# An antibody against the charged face of a DUF503 protein

Near the end of one helix in this bacterial DUF503 domain-containing protein sits an arginine with a crowd around it. In the starting model, the antibody meets it with an aromatic ring, an acid, a lysine and an arginine of its own. The surrounding site mixes positive and negative charges across two helices and a strand.

The target sequence: MVVGIARYELVLHAPQNLKEKRGIVRKILGRCRERFPISAAEVGCHDLWQRASIGVAVVVADEAEADSVFARIEEEIDRIGLAEVCDRETEFVHL

The starting antibody Fv: VH: QVQLVQSGAEVKKPGASVKVSCKGSGYSLANSYFHWVRQAPGQRLEWIGEIDTNDGETKYNQKFKGRVTLTVDISASTAYMELSSLRSEDTAVYYCAREAFREPEEIWGQGTLVTVSS VL: DVVMTQSPLSLPVTPGEPASISCRSSQSPRYKNGRQYVNWYLQKPGQSPQLLIYGVSYRYSGVPDRFSGSGSGTDFTLKISRVEAEDVGVYYCMQRDRGSRTFGQGTKVEIK

Every structure and binding outcome here is a computed prediction, not a measurement. Antibody residues are marked HC (heavy chain) or LC (light chain) and numbered sequentially along each chain, while unmarked residues belong to the target. Each variant is built on the best design so far and compared with it.

## Around Arg72 and Arg79

The variant combining HC Pro104 to Ala and LC Gly99 to Ser will presumably bind on par with the starting design. The original residues, in CDR-H3 and CDR-L3, only graze the target, and neither replacement makes a lasting contact. The antibody shifts, giving HC Asp52 a salt bridge to Arg31 while LC Tyr31 leaves Glu74. The substitutions are not kept.

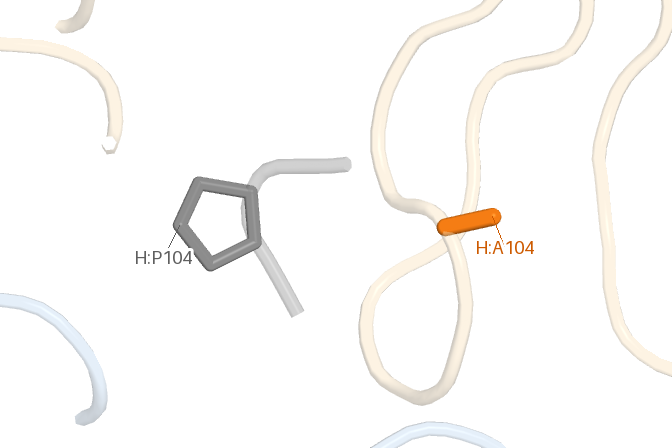
HC Pro104 to Ala, with no target residue close enough to draw; close-ups show old side chains in gray, new ones in orange and target residues in blue. These views use one predicted model apiece and draw its polar contacts as dashes; the text goes by what most predictions agree on, which may be fewer bonds.

For HC Lys59 to Arg with HC Glu99 to Val, predicted binding stays about level, and neither is retained. In CDR-H2, the new arginine still rests against Arg79 and adds a hydrogen bond to its backbone, though it brings like charges together. In CDR-H3, valine gives up the glutamate's salt bridge to Arg72. Gains and losses may cancel.

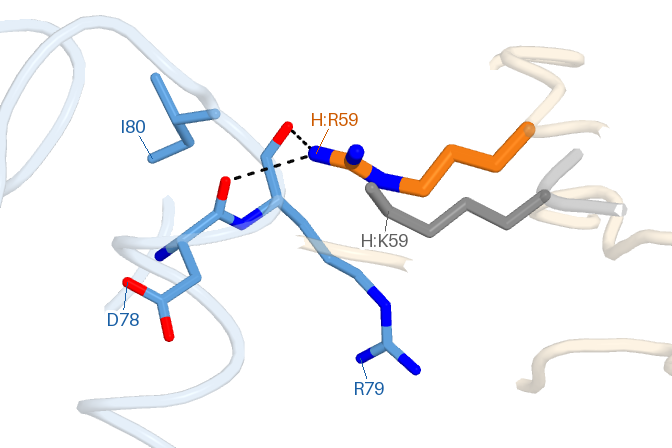
HC Lys59 to Arg, beside target Asp78, Arg79 and Ile80.

Modelled with HC Glu50 to Trp and HC Glu99 to Tyr, the antibody appears to be a far weaker binder. Tryptophan in CDR-H2 lies against Arg79 where glutamate formed a salt bridge, and tyrosine fails to replace the bridge to Arg72. Exchanging both acids for bulky rings may suit these arginines poorly, though the separate effects are unknown.

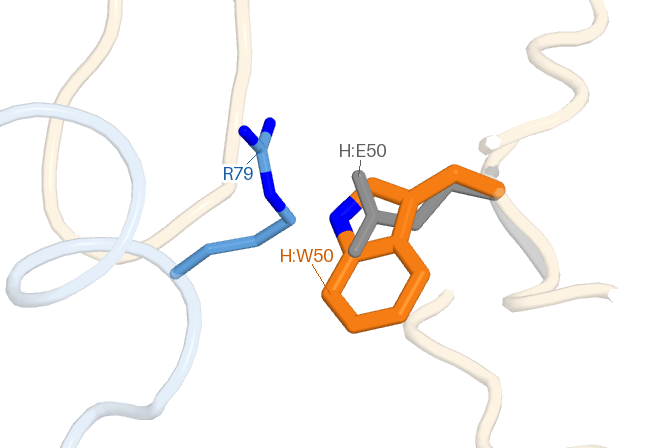
HC Glu50 to Trp, beside target Arg79.

## Tyrosines facing the helices

Given HC Asn54 to Phe and LC Tyr37 to Asp, the antibody is expected to bind far worse. The CDR-H2 asparagine only brushes Arg35, whereas the CDR-L1 tyrosine sits against Ala71 and hydrogen-bonds to Arg88. The variant cannot be placed reliably on the target, so its contacts are unknown. An acid near Glu74 and Glu75 is one plausible problem.

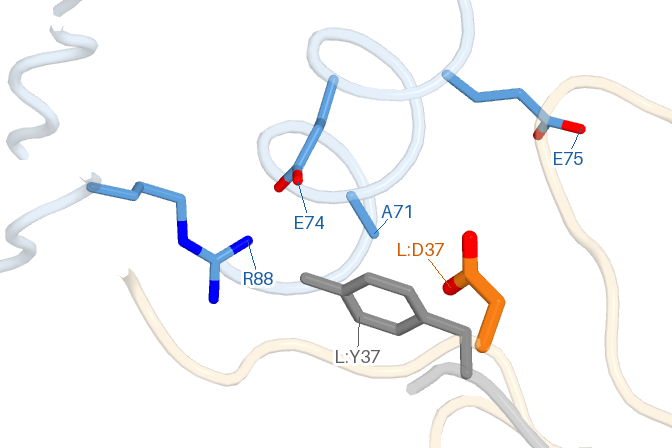
LC Tyr37 to Asp, overlaid on the earlier pose with target Ala71, Glu74, Glu75 and Arg88.

The antibody carrying HC Tyr33 to Asp underperforms the starting design in predicted binding. This CDR-H1 tyrosine hydrogen-bonds to Arg35, Glu76 and Arg79, and lies against the last of these. Aspartate forms salt bridges with both arginines but loses the packing and the link to Glu76. A polar ring seems to serve this mixed patch better than a short acid.

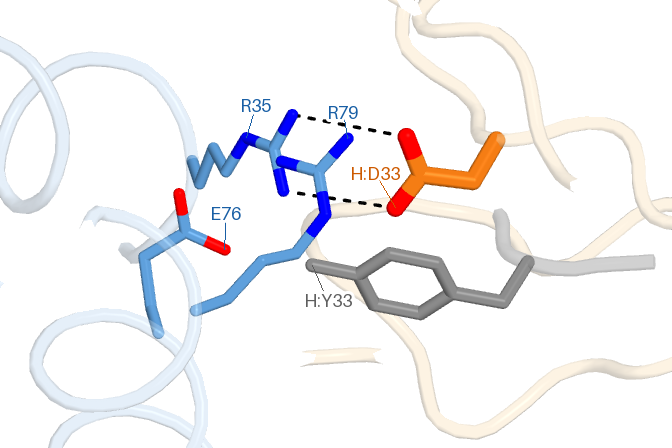
HC Tyr33 to Asp, among target Arg35, Glu76 and Arg79.

## The CDR3 loops at Arg72 and Glu75

Together, HC Glu103 to Arg and LC Arg96 to Ser are predicted to be favorable for binding, and both are carried forward. HC position 103 hardly reaches Arg72 with either side chain. In CDR-L3, LC Arg96 pairs with Glu75 but also sits near the positive Arg72, while serine holds Glu75 through a hydrogen bond. Relief of that repulsion is a reasonable explanation, although neither substitution is tested alone.

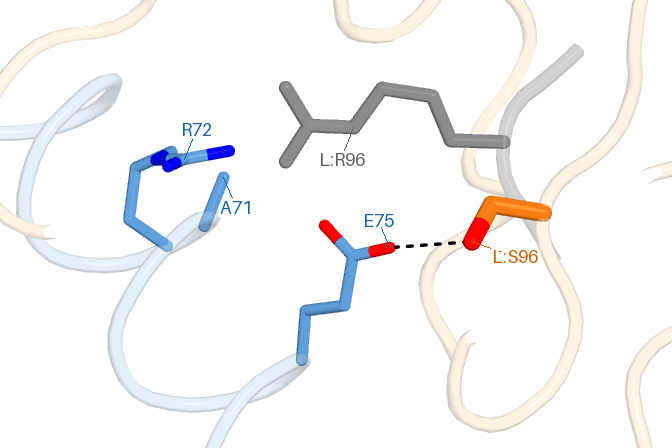
LC Arg96 to Ser, near target Ala71, Arg72 and Glu75.

The variant with HC Tyr33 to Trp and HC Glu99 to Asp is expected to show much weaker binding than the best design so far. Tryptophan stays against Arg79 but drops the hydrogen bonds to Arg35 and Glu76. HC Glu99 now bridges both Arg72 and Arg79, and the shorter aspartate reaches only Arg72. Either substitution could contribute.

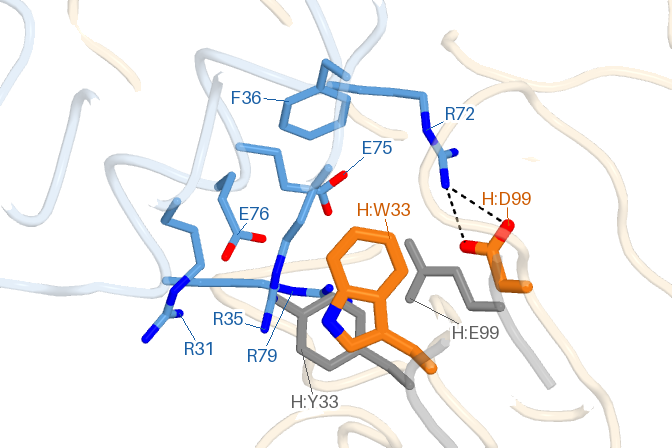
HC Tyr33 to Trp and HC Glu99 to Asp, with target residues including Arg35, Arg72, Glu76 and Arg79.

For HC Glu99 to Asp with LC Gly99 to Asn, predicted binding falls sharply. Aspartate again keeps its bridge to Arg72 and loses Arg79, while asparagine finds no stable partner. The shared aspartate is a suspect, but it never appears alone. Valine was tolerated here in an earlier pairing, so a lost salt bridge may not be the whole story.

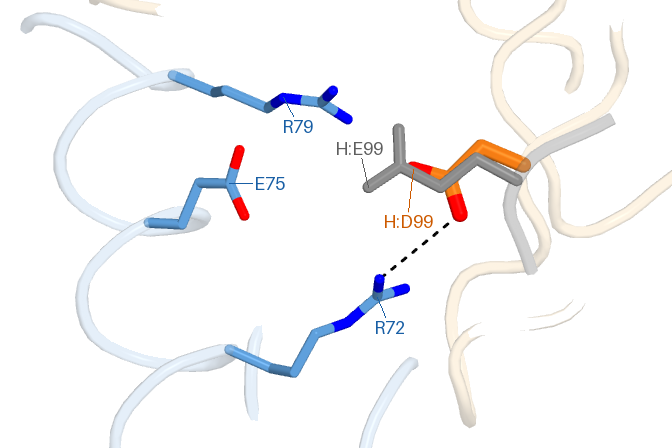
HC Glu99 to Asp, near target Arg72, Glu75 and Arg79.

## The flanks at Asp67 and Arg35

Modelled with LC Tyr58 to His, the antibody seems a weaker binder. The CDR-L2 tyrosine leans on Asp67 and hydrogen-bonds to it, whereas histidine makes no consistent contact. The smaller ring probably falls short of the helix.

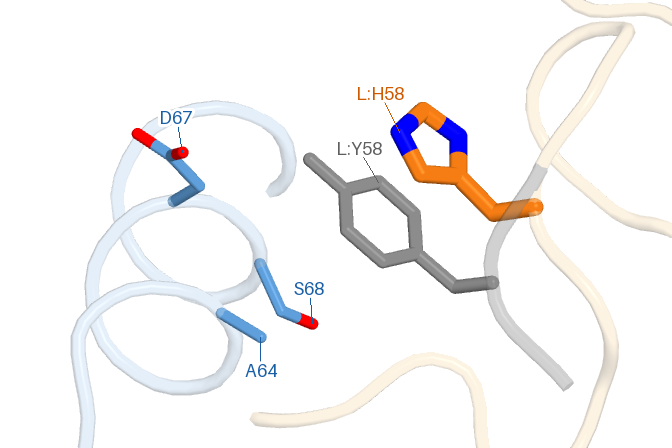
LC Tyr58 to His, near target Ala64, Asp67 and Ser68.

If the antibody receives HC Asp55 to Tyr and HC Arg102 to Gln, it is predicted to bind about as well, and the pair is left behind. In CDR-H2, tyrosine trades a salt bridge with Arg31 for packing along Arg31, Glu34 and Arg35, plus a hydrogen bond to Glu34. Glutamine in CDR-H3 touches Pro37 as arginine did. This edge seems to accept different kinds of contact.

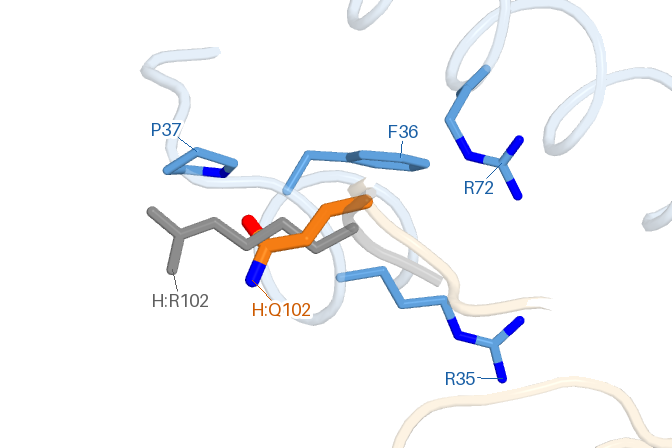
HC Arg102 to Gln, with target Arg35, Phe36, Pro37 and Arg72.

The antibody carrying HC Phe101 to Met trails the best design so far in computed binding. Both CDR-H3 residues lie against Arg35 and make a backbone hydrogen bond to Arg72, so their own contacts do not explain the difference. A flat ring may suit arginine better than a flexible chain does, and nearby HC Glu99 also loses its hold on Arg72.

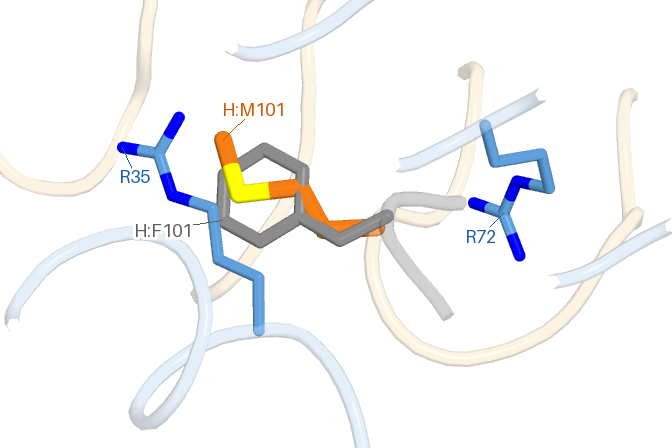
HC Phe101 to Met, with target Arg35 and Arg72.

## The helix from Glu74 to Arg79

HC Lys59 to Glu is predicted to be unfavorable for binding. An acid near Arg79 sounds attractive, but the lysine hydrogen-bonds to that residue's backbone, and glutamate cannot donate such a bond. It forms no persistent contact in exchange, which probably accounts for the decline.

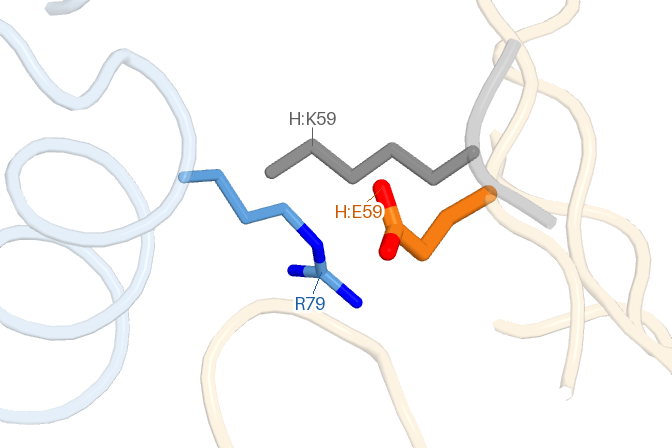
HC Lys59 to Glu, beside target Arg79.

The LC Tyr37 to Phe variant is expected to show stronger binding, and it becomes the best design so far. By this stage the tyrosine lies against Glu74 and Glu75, with no hydrogen bond to the target. Phenylalanine keeps that packing and extends it to Asp78. Removing the hydroxyl may let the ring settle more comfortably along the carbon portions of these acidic side chains.

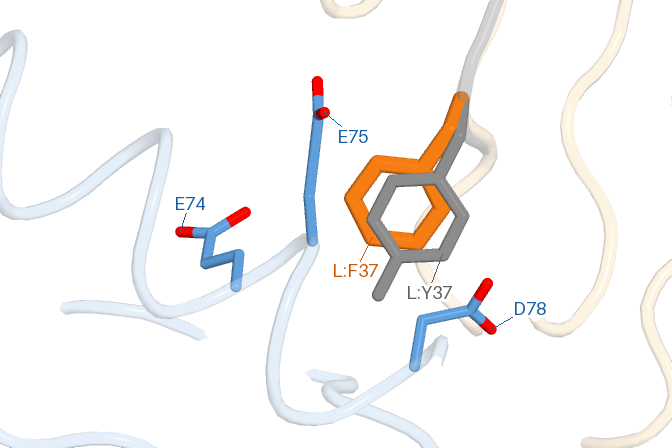
LC Tyr37 to Phe, against target Glu74, Glu75 and Asp78.

With HC Phe101 to Leu and LC Phe37 to Tyr, predicted binding moves downward. Leucine preserves the contacts with Arg35 and Arg72. The restored tyrosine hydrogen-bonds to the backbone of Glu75 but loses Asp78, as does LC Arg98. Undoing the previous gain probably contributes, while leucine's share cannot be separated out.

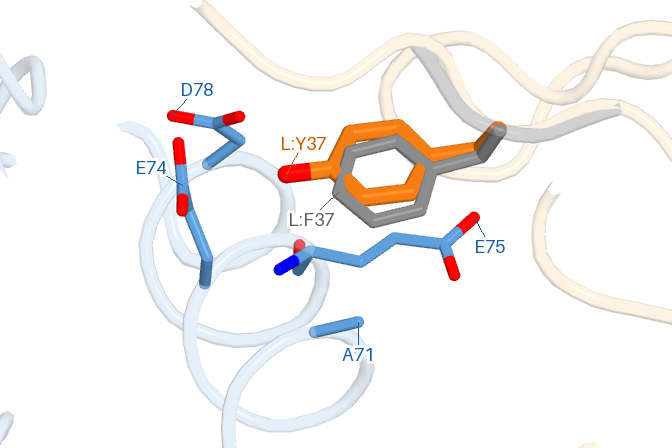
LC Phe37 to Tyr, with target Ala71, Glu74, Glu75 and Asp78.

Modelled with HC Tyr33 to Trp and HC Arg102 to Val, the antibody looks like a weaker binder. Tryptophan presses against Glu76 and Arg79 without tyrosine's hydrogen bonds to Arg35 and Glu76. Valine touches Phe36 instead of Pro37. Every replacement of HC Tyr33 has lost the Glu76 hydrogen bond, which suggests that it matters, though valine may also carry a cost.

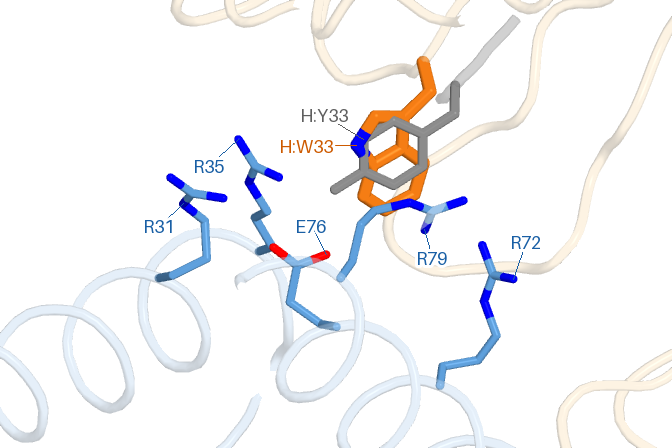
HC Tyr33 to Trp, with target residues including Arg35, Glu76 and Arg79.

## The strand and its neighboring helix

Given HC Pro104 to Gln and LC Asn33 to Val, the antibody is expected to bind much as before, so neither is adopted. Glutamine keeps proline's contact with Arg72 and adds a hydrogen bond. In CDR-L1, valine lies along Cys86, Asp87 and Arg88, with a backbone hydrogen bond to Arg88, where asparagine only skimmed Cys86. Loss of the salt bridge from LC Arg98 to Glu84 may offset these additions.

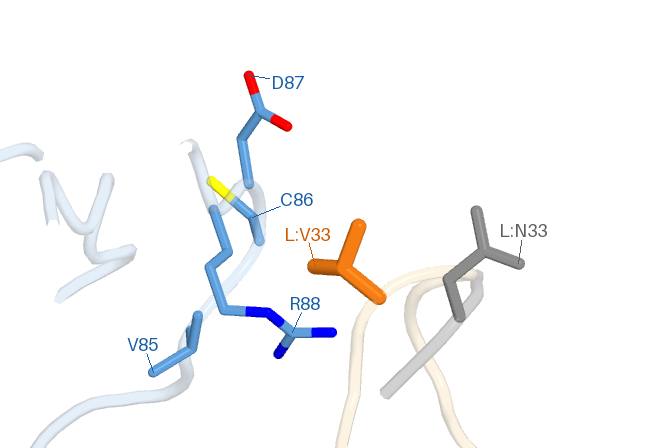
LC Asn33 to Val, along target Val85, Cys86, Asp87 and Arg88.

The antibody carrying HC Arg103 to Glu and LC Tyr58 to Phe outperforms the best design so far in predicted binding, and both substitutions stay. The restored glutamate makes a backbone hydrogen bond to Arg72, which arginine scarcely touched. Phenylalanine keeps the tyrosine's current packing against Asp67 and Ala71 and adds Ser68. A more compatible charge near Arg72, a better-seated ring, or both could be responsible.

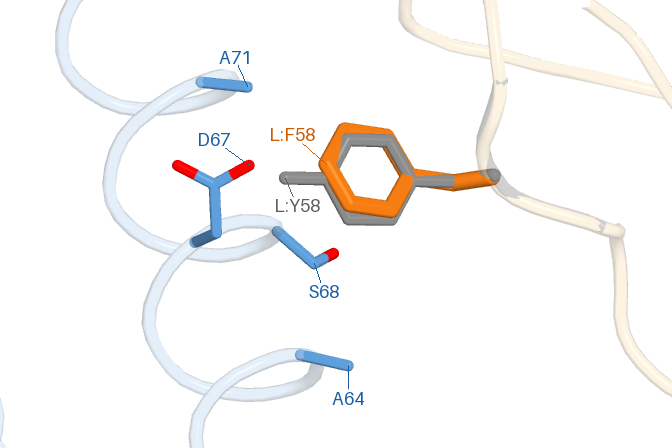
LC Tyr58 to Phe, with target Ala64, Asp67, Ser68 and Ala71.

HC Glu50 to Tyr is predicted to be roughly neutral for binding and is not kept. The ring rests against Arg79 in place of the salt bridge, while HC Lys59 loses contact with that arginine. Aromatic packing apparently compensates, suggesting that the earlier large drop with tryptophan here involved more than losing this acid.

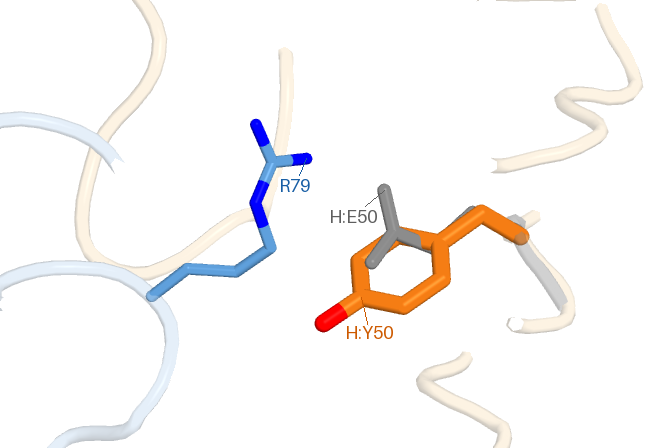
HC Glu50 to Tyr, beside target Arg79.

## The whole interface

The best design overall differs from the start by LC Tyr37 to Phe, LC Tyr58 to Phe and LC Arg96 to Ser, with HC position 103 back at its original glutamate. Its predicted binding is far better than that of the start, and its interface is modelled with confidence.

Its sequence: VH: QVQLVQSGAEVKKPGASVKVSCKGSGYSLANSYFHWVRQAPGQRLEWIGEIDTNDGETKYNQKFKGRVTLTVDISASTAYMELSSLRSEDTAVYYCAREAFREPEEIWGQGTLVTVSS VL: DVVMTQSPLSLPVTPGEPASISCRSSQSPRYKNGRQFVNWYLQKPGQSPQLLIYGVSFRYSGVPDRFSGSGSGTDFTLKISRVEAEDVGVYYCMQSDRGSRTFGQGTKVEIK

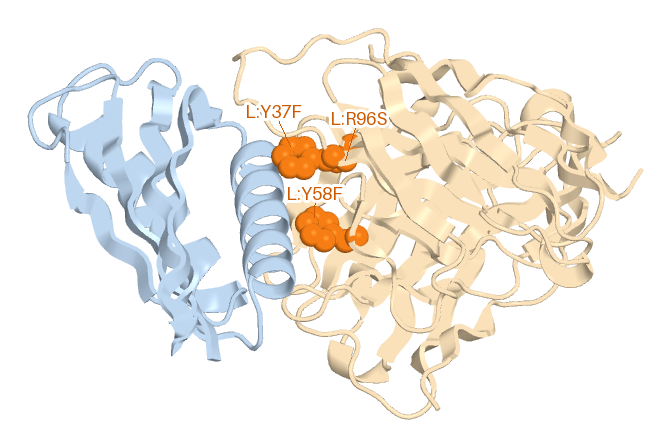
The final complex, with the target in pale blue, the antibody in pale orange and side chains that differ from the start as orange spheres.

Around the target's arginines, the predictions favor rings supported by acids. HC Tyr33 supplies packing against Arg79 and hydrogen bonds to Arg35 and Glu76, while HC Phe101 covers Arg35. HC position 59 appears to prefer a long hydrogen-bond donor for the Arg79 backbone. HC Glu50, HC Asp55 and HC Glu99 provide salt bridges, although each is replaced in a variant with little predicted change.

Along the helix from Asp67 to Asp78, the predictions favor uncharged side chains at the three altered positions: phenylalanine at LC 37 and LC 58, and a small, polar serine at LC 96 that engages Glu75 without repelling Arg72. Only the gain at LC 37 is seen in isolation.

The models argue against replacing HC Tyr33 or HC Phe101, reversing the charge of HC Lys59, or shrinking the ring at LC 58. The largest predicted losses come from paired substitutions that include aspartate at HC 99 or LC 37, or bulky rings at both HC 50 and HC 99. On this densely charged surface, the predictions favor side chains whose reach and shape fit the site, and an opposite charge alone is not enough.